# Variants of a minibinder against a bacterial four helix bundle protein

The target is a bacterial four helix bundle protein.

Target sequence: MQNHNLKFKSDLKERCFHFSLNIIALEDILPQKRSTRIIMDQLIRSATSIGANLVEARASSSRREFKKFYEISLKSANETIYWLQLLQETKLTDGNLTISLLKEVQEIANMFGAGVIRLKSRN

Starting binder sequence: SEDEFFYRLFQARYELLVRIIKYGRPEKTIKKFYKRVSKKFKKRYPKVTDPKIKKEAKKVFKKIKKAFKDFLN

This is the structural model for those sequences.
């Protein structure tokens, strides 16, 4: 019988990975300027960190360690929102495209946030 | 693996191409995107060693070419 926690983790891992691929692919439509490269460097780093820390969480040996990595994934998701908003304000890409990416990363952040809340119980 | 990453990235590039065509991005932007993606595919594809991935990646690139061709017509 499938566990609710197992199904939740599987969906989140794939969403994080797919999101990271979409961010990497986004660079292919942007102009080759210094400002674009600086923003995209930060965006790719923070976006890929979301999934990387989920992997660390799932490899953890305690609930406390698991929560710690979830918090890092959440922090990385919030940072990614900032870089996407900055990219949107610079008009380096179409607003419709950045709106869809912002929606996805906000949903991912919400999932990590809900997980952190559930994990707040004492050891 | 590097082969799996290459394949998954080209799937994302296909999805992005479909999306930017649907959103009505300027023709020049779509042409630039296609040119960059095509160059990256041609550079990495010969280095793919997993025969299953090589076959599937070729299918994805065919979809990319078709989507771009349909956009131009």

All structures and binding effects here are computed predictions, not experimental findings.

## R8→K

R8, on the binder's first helix, forms a salt bridge with target E14 and rests against target F17. Is binding impaired by R8→K?

Yes, predicted binding is impaired, and the variant cannot be placed reliably on the target. Lysine keeps the charge but may fit here less well than arginine, with its flat guanidinium group. The starting design remains the baseline.

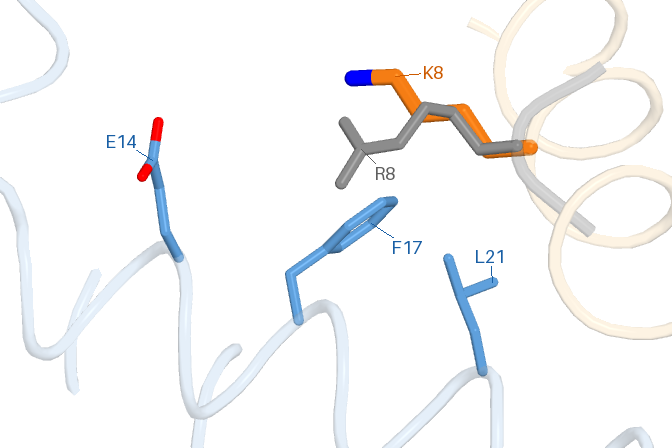
R8→K near target E14, F17 and L21, with the old side chain gray, the new one orange and target residues blue. Throughout, dashed lines are the polar contacts of just the one model drawn; the text goes by what most predictions agree on, which may be fewer bonds.

## A12→V/R13→A/R19→K/I20→M

On the first helix, A12 touches target L21, R13 pairs with target D28, R19 grazes target L97 and S100, and I20 meets target I29. What do these four swaps do to target engagement?

Engagement is predicted to weaken, with no dependable bound structure. Removing the charge that pairs with target D28 is a plausible cause, but no single swap can be blamed.

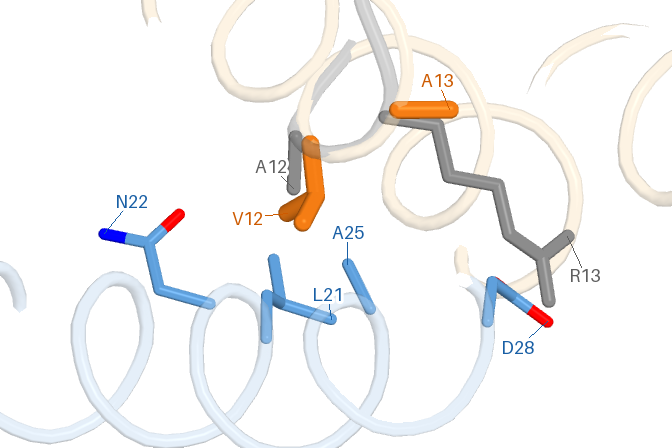
A12→V/R13→A laid onto the baseline's pose, beside target L21, N22, A25 and D28.

## R36→E

R36, on the binder's second helix, hydrogen-bonds to the backbone of target D28 and L30. Would you agree that R36→E makes a better binder than the baseline?

No, it is predicted to bind worse, and its placement is uncertain. Glutamate cannot donate hydrogen bonds to backbone carbonyls, and target D28 may repel it.

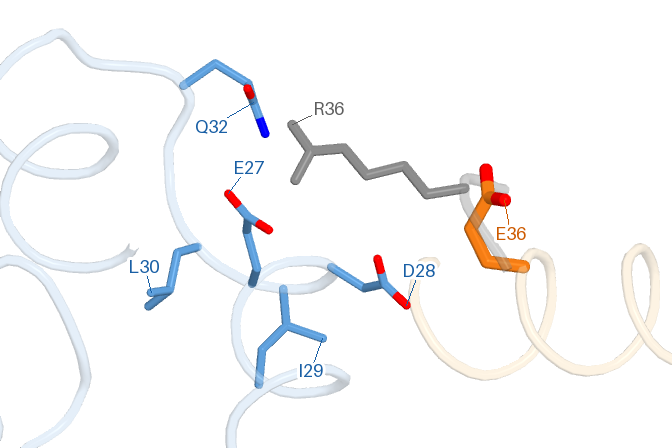
R36→E near target E27, D28 and L30.

## F5→M

F5, early in the first helix, lies against target L21 and I24. Does F5→M impair binding?

Yes, modelled binding is weaker, with no clear docking position. Flexible methionine probably covers these hydrophobic residues less effectively than a broad, rigid ring.

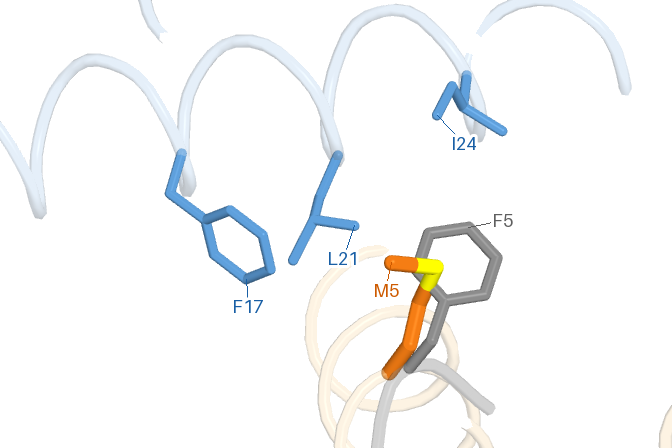
F5→M beside target F17, L21 and I24.

## R19→K

R19, on the first helix, only brushes target L97 and S100. What would you predict for engagement with R19→K alone?

Stronger engagement is predicted, and this variant becomes the baseline. K19 brushes the same two residues just as lightly, so the contacts do not explain the gain.

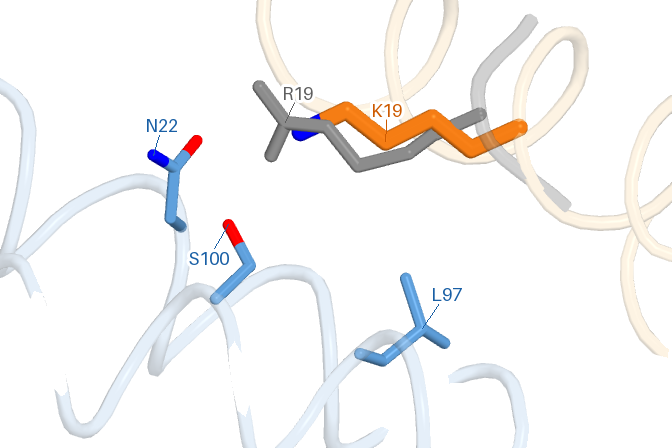
R19→K near target N22, L97 and S100.

## K40→T

K40, on the second helix, makes a salt bridge with target D28. Is it fair to say that K40→T improves on the baseline?

No, it is predicted to bind far worse and finds no convincing pose. Threonine is short and neutral, so it cannot keep the salt bridge, and its branching may also weaken the helix.

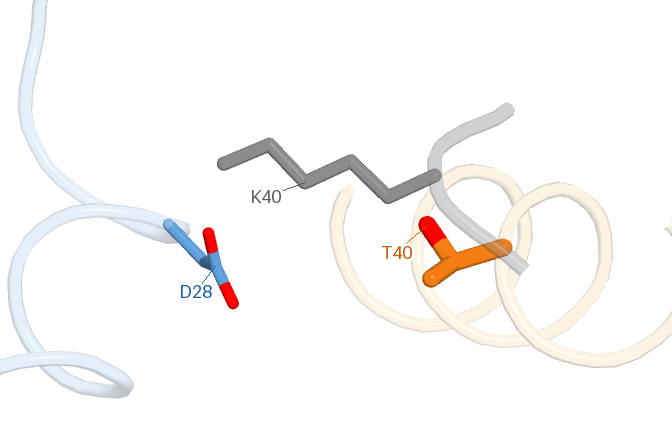
K40→T beside target D28.

## F5→V/L9→F/L16→W/F33→Y

On the first helix, F5 touches target L21, L9 meets target L21 and I24, and L16 sits against target A25, I29 and L97. On the second, F33 covers target D28 and I29. Is binding impaired by swapping all four?

Yes, severely in the prediction, which leaves the complex unresolved. Larger rings may crowd the hydrophobic contact while valine leaves a gap, though their effects cannot be separated.

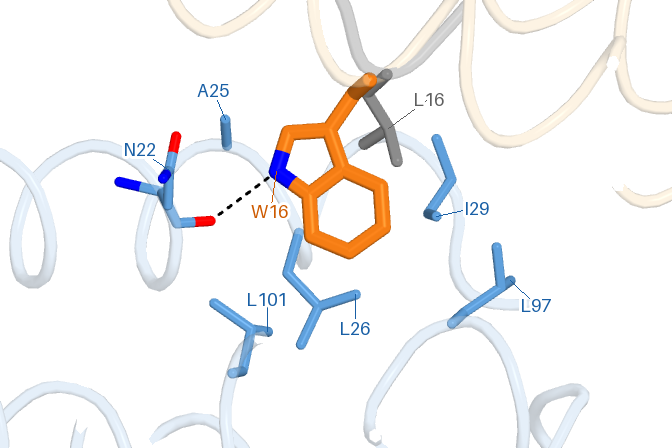
L16→W among target A25, L26, I29 and L97.

## R13→P

R13 reaches from the middle of the first helix to form a salt bridge with target D28. How should R13→P affect engagement?

Much weaker engagement is expected, and no reliable pose emerges. Proline removes the charge and lacks the backbone NH that a helix needs, so it probably distorts the binding face too.

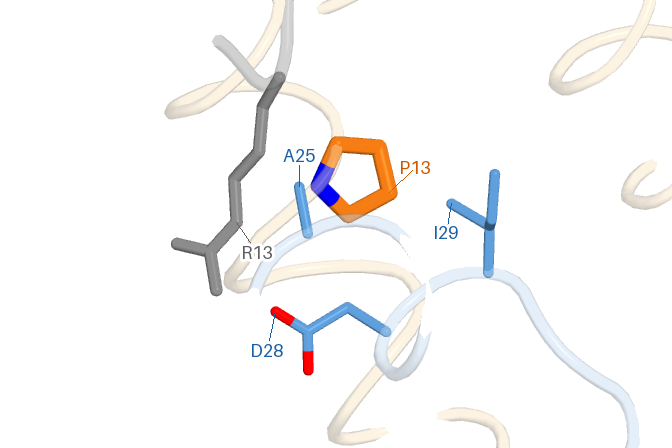
R13→P near target A25, D28 and I29.

## R8→M

In the current baseline, R8 pairs with target E14 and leans on target F17 and L21. Would you agree that R8→M binds better?

No, predicted binding is far worse, with no settled position on the target. Methionine may be a poor trade because it keeps much of arginine's bulk without a salt bridge in return.

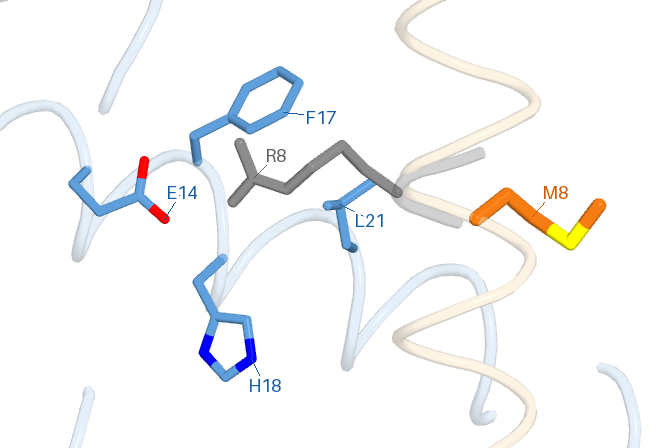
R8→M laid onto the baseline's pose, near target E14, F17 and L21.

## E15→D/R36→L

E15, on the first helix, hydrogen-bonds to target H18, while R36, on the second, bonds to the backbone of target D28 and L30. Does E15→D/R36→L impair binding?

Yes, the computed loss is large, and the bound arrangement is uncertain. Leucine's side chain cannot form hydrogen bonds, and aspartate may fall short of target H18. Either swap or both could be responsible.

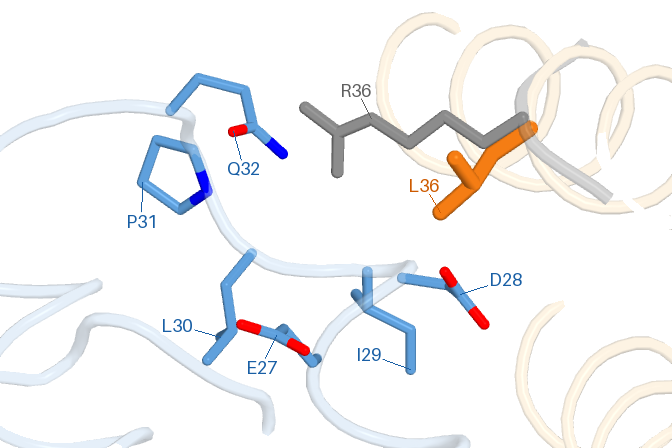
R36→L laid onto the baseline's pose, near target D28, I29 and L30.

## K32→R

K32, on the second helix, has no lasting contact with the target. What consequence would K32→R have for engagement?

Predicted engagement strengthens, and the swap joins K19 in the baseline. R32 hydrogen-bonds to the backbone of target I29 and rests on target P31, while binder V37 gains contact with target D28. Arginine's longer reach probably lets it grip the spot where the target helix gives way to a loop.

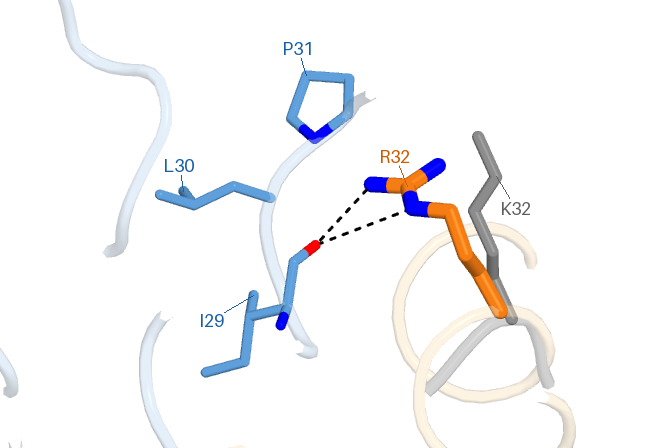
K32→R beside target I29, L30 and P31.

## A12→V/R13→Y

Binder A12 touches target L21, and its neighbour R13 forms the salt bridge with target D28. Does the claim that A12→V/R13→Y beats the baseline hold?

Yes, it is predicted to bind better, and both swaps are carried forward. V12 contacts target L21 and N22, while Y13 lies against target A25 and D28 and hydrogen-bonds to the latter. Binder L9 loses target I24, and binder V37 loses target D28. The pair's added contacts may outweigh these losses and the missing salt bridge.

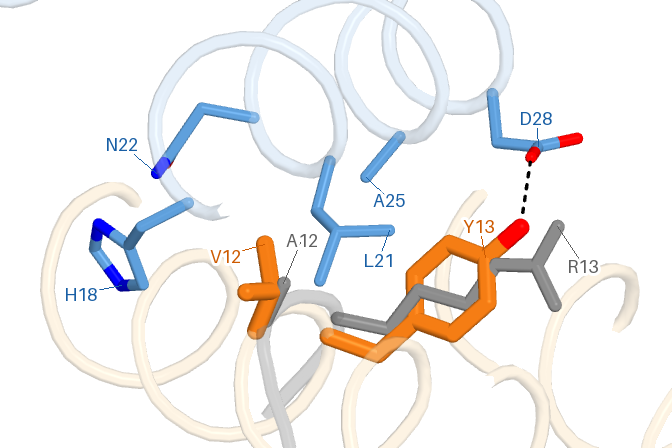
A12→V/R13→Y facing target L21, N22, A25 and D28.

## R8→G/V12→A/Y13→R/R25→S

R8 pairs with target E14 and touches target F17, V12 meets target L21 and N22, and Y13 meets target A25 and D28. R25, in the loop between the first two helices, rests on target D94. Is binding impaired by reverting positions 12 and 13 while adding R8→G/R25→S?

Not at all; predicted binding is enhanced, and this becomes the baseline. G8 merely grazes target L21, A12 keeps both of valine's contacts, R13 touches target A25 and regains its salt bridge, and S25 hydrogen-bonds to target D94. Binder L9 picks up target I24 and A25, while binder L16 loses target L97.

The salt bridge to target E14 is evidently dispensable in this setting. Glycine may let the helix settle differently, or serine may secure the loop, but neither is tested alone.

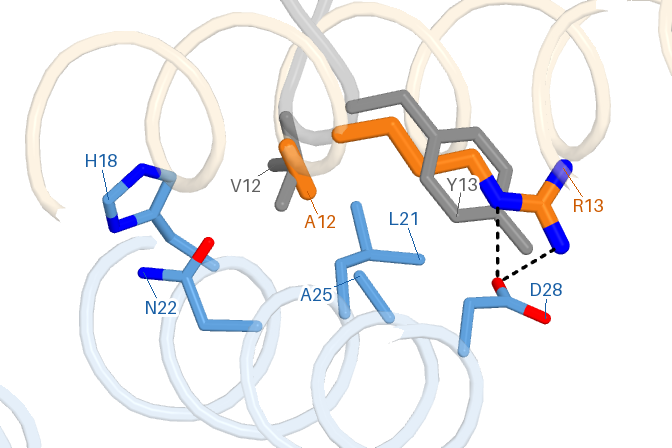
V12→A/Y13→R facing target L21, N22, A25 and D28.

## R32→F

Binder R32 bonds to the backbone of target I29 and touches target P31. What do you expect R32→F to do to engagement?

Modelled engagement weakens. F32 lies against target I29 but loses both the hydrogen bond and target P31, suggesting that this site rewards a long hydrogen-bond donor over a hydrophobic ring.

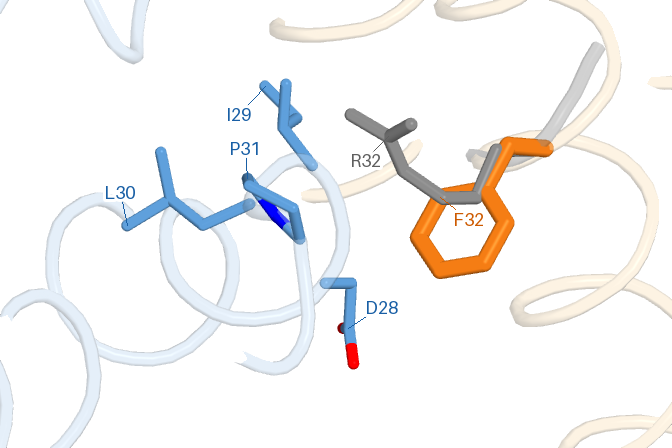
R32→F near target I29, L30 and P31.

## G24→Y

G24 sits in the binder's loop and makes no consistent target contact. Would you agree that G24→Y is an improvement?

No, it is predicted to bind worse. Y24 makes no consistent contact either, so the interface offers no explanation. The loop may favor glycine's flexibility over this particular ring.

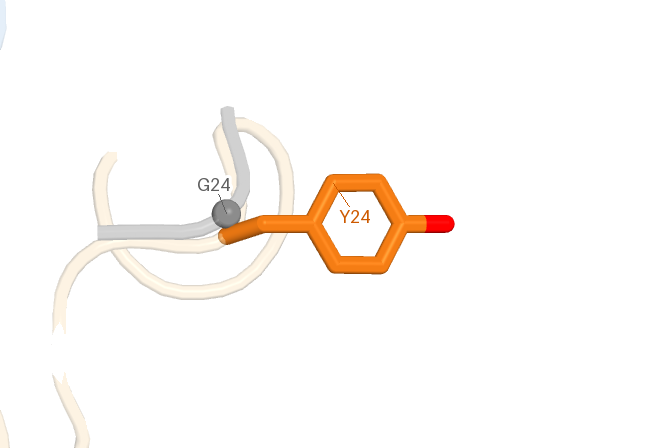
G24→Y, with no target residue close enough to draw.

## A12→R

Binder A12 nestles against target L21 and N22. Does A12→R impair binding?

Yes, predicted binding falls sharply. R12 touches the same residues and binder L16 regains target L97, but binder E15 loses its hydrogen bond to target H18. A long, charged side chain probably crowds this close approach between the helices.

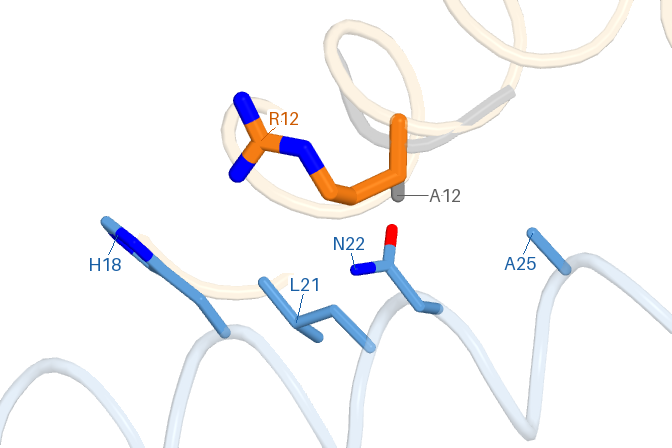
A12→R among target H18, L21, N22 and A25.

## G8→W

Binder G8 has only a glancing contact with target L21. How would G8→W change engagement?

Far weaker engagement is predicted, with no trustworthy pose. The bulky indole may keep the first helix from seating against the target.

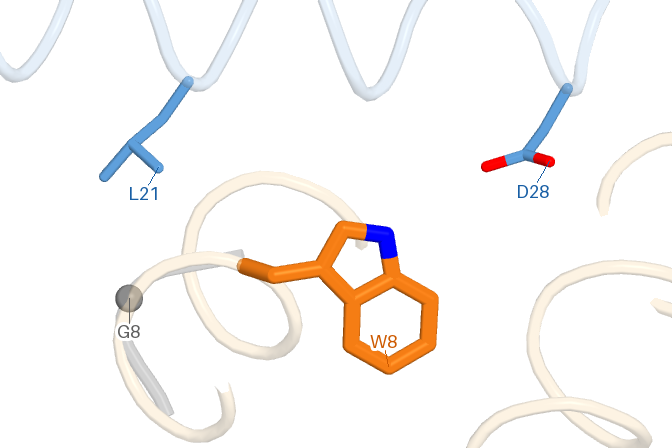
G8→W laid onto the baseline's pose, with target L21 and D28.

## A12→M

The methyl group of binder A12 meets target L21 and N22. Is it fair to call A12→M better than the baseline?

No, computed binding is worse. M12 adds contact with target A25, but the bond between binder E15 and target H18 disappears again. As with arginine, length here seems to disturb a neighbouring interaction, though the penalty is smaller.

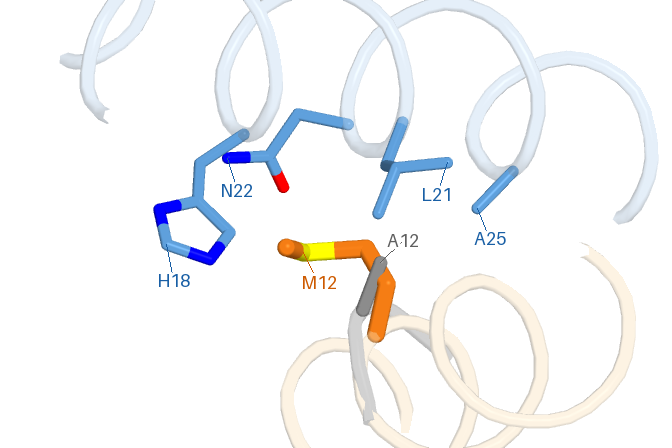
A12→M among target H18, L21, N22 and A25.

## G24→H

Binder loop residue G24 has no stable partner on the target. Is binding impaired by G24→H?

No, predicted binding is about the same, and the baseline stays. H24 also finds no stable partner. Glycine is therefore not essential here, and the contacts do not explain why histidine fares better than tyrosine.

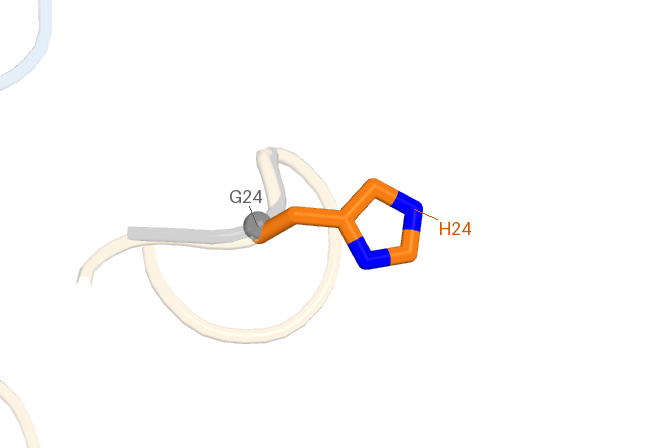
G24→H, with no target residue near enough to show.

## What does this target want from a binder?

The best design carries R8→G/R19→K/R25→S/K32→R. It is predicted to bind far better than the start, with a confidently modelled interface.

Final sequence: SEDEFFYGLFQARYELLVKIIKYGSPEKTIKRFYKRVSKKFKKRYPKVTDPKIKKEAKKVFKKIKKAFKDFLN

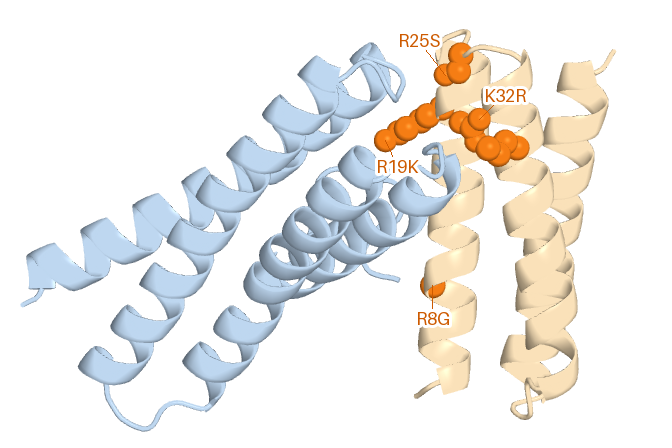
The final complex, with the target pale blue, the binder pale orange and side chains that differ from the start as orange spheres.

The predictions favor a hydrophobic strip of binder F5, L9, A12, L16, I20 and F33 over target L21, I24, A25, L26 and I29. Position 5 prefers phenylalanine to methionine, and position 12 suits a small side chain. Binder Y23 extends the contact to target D94, N96 and L97.

Around that strip, they favor polar partners: R13 and K40 for the charge of target D28, and R32 and R36 for the target backbone from D28 to L30. Tyrosine also serves at position 13 alongside V12. In the final model, binder E15, K19 and S25 hydrogen-bond to target H18, S100 and D94, respectively. Glycine at position 8 does well in combination with S25.

The predictions argue against lysine, methionine or tryptophan at binder position 8, long side chains at 12, proline at 13 and tyrosine at 24. They also disfavor giving up the basic residues at 32, 36 and 40, or resizing several of the hydrophobic residues at once.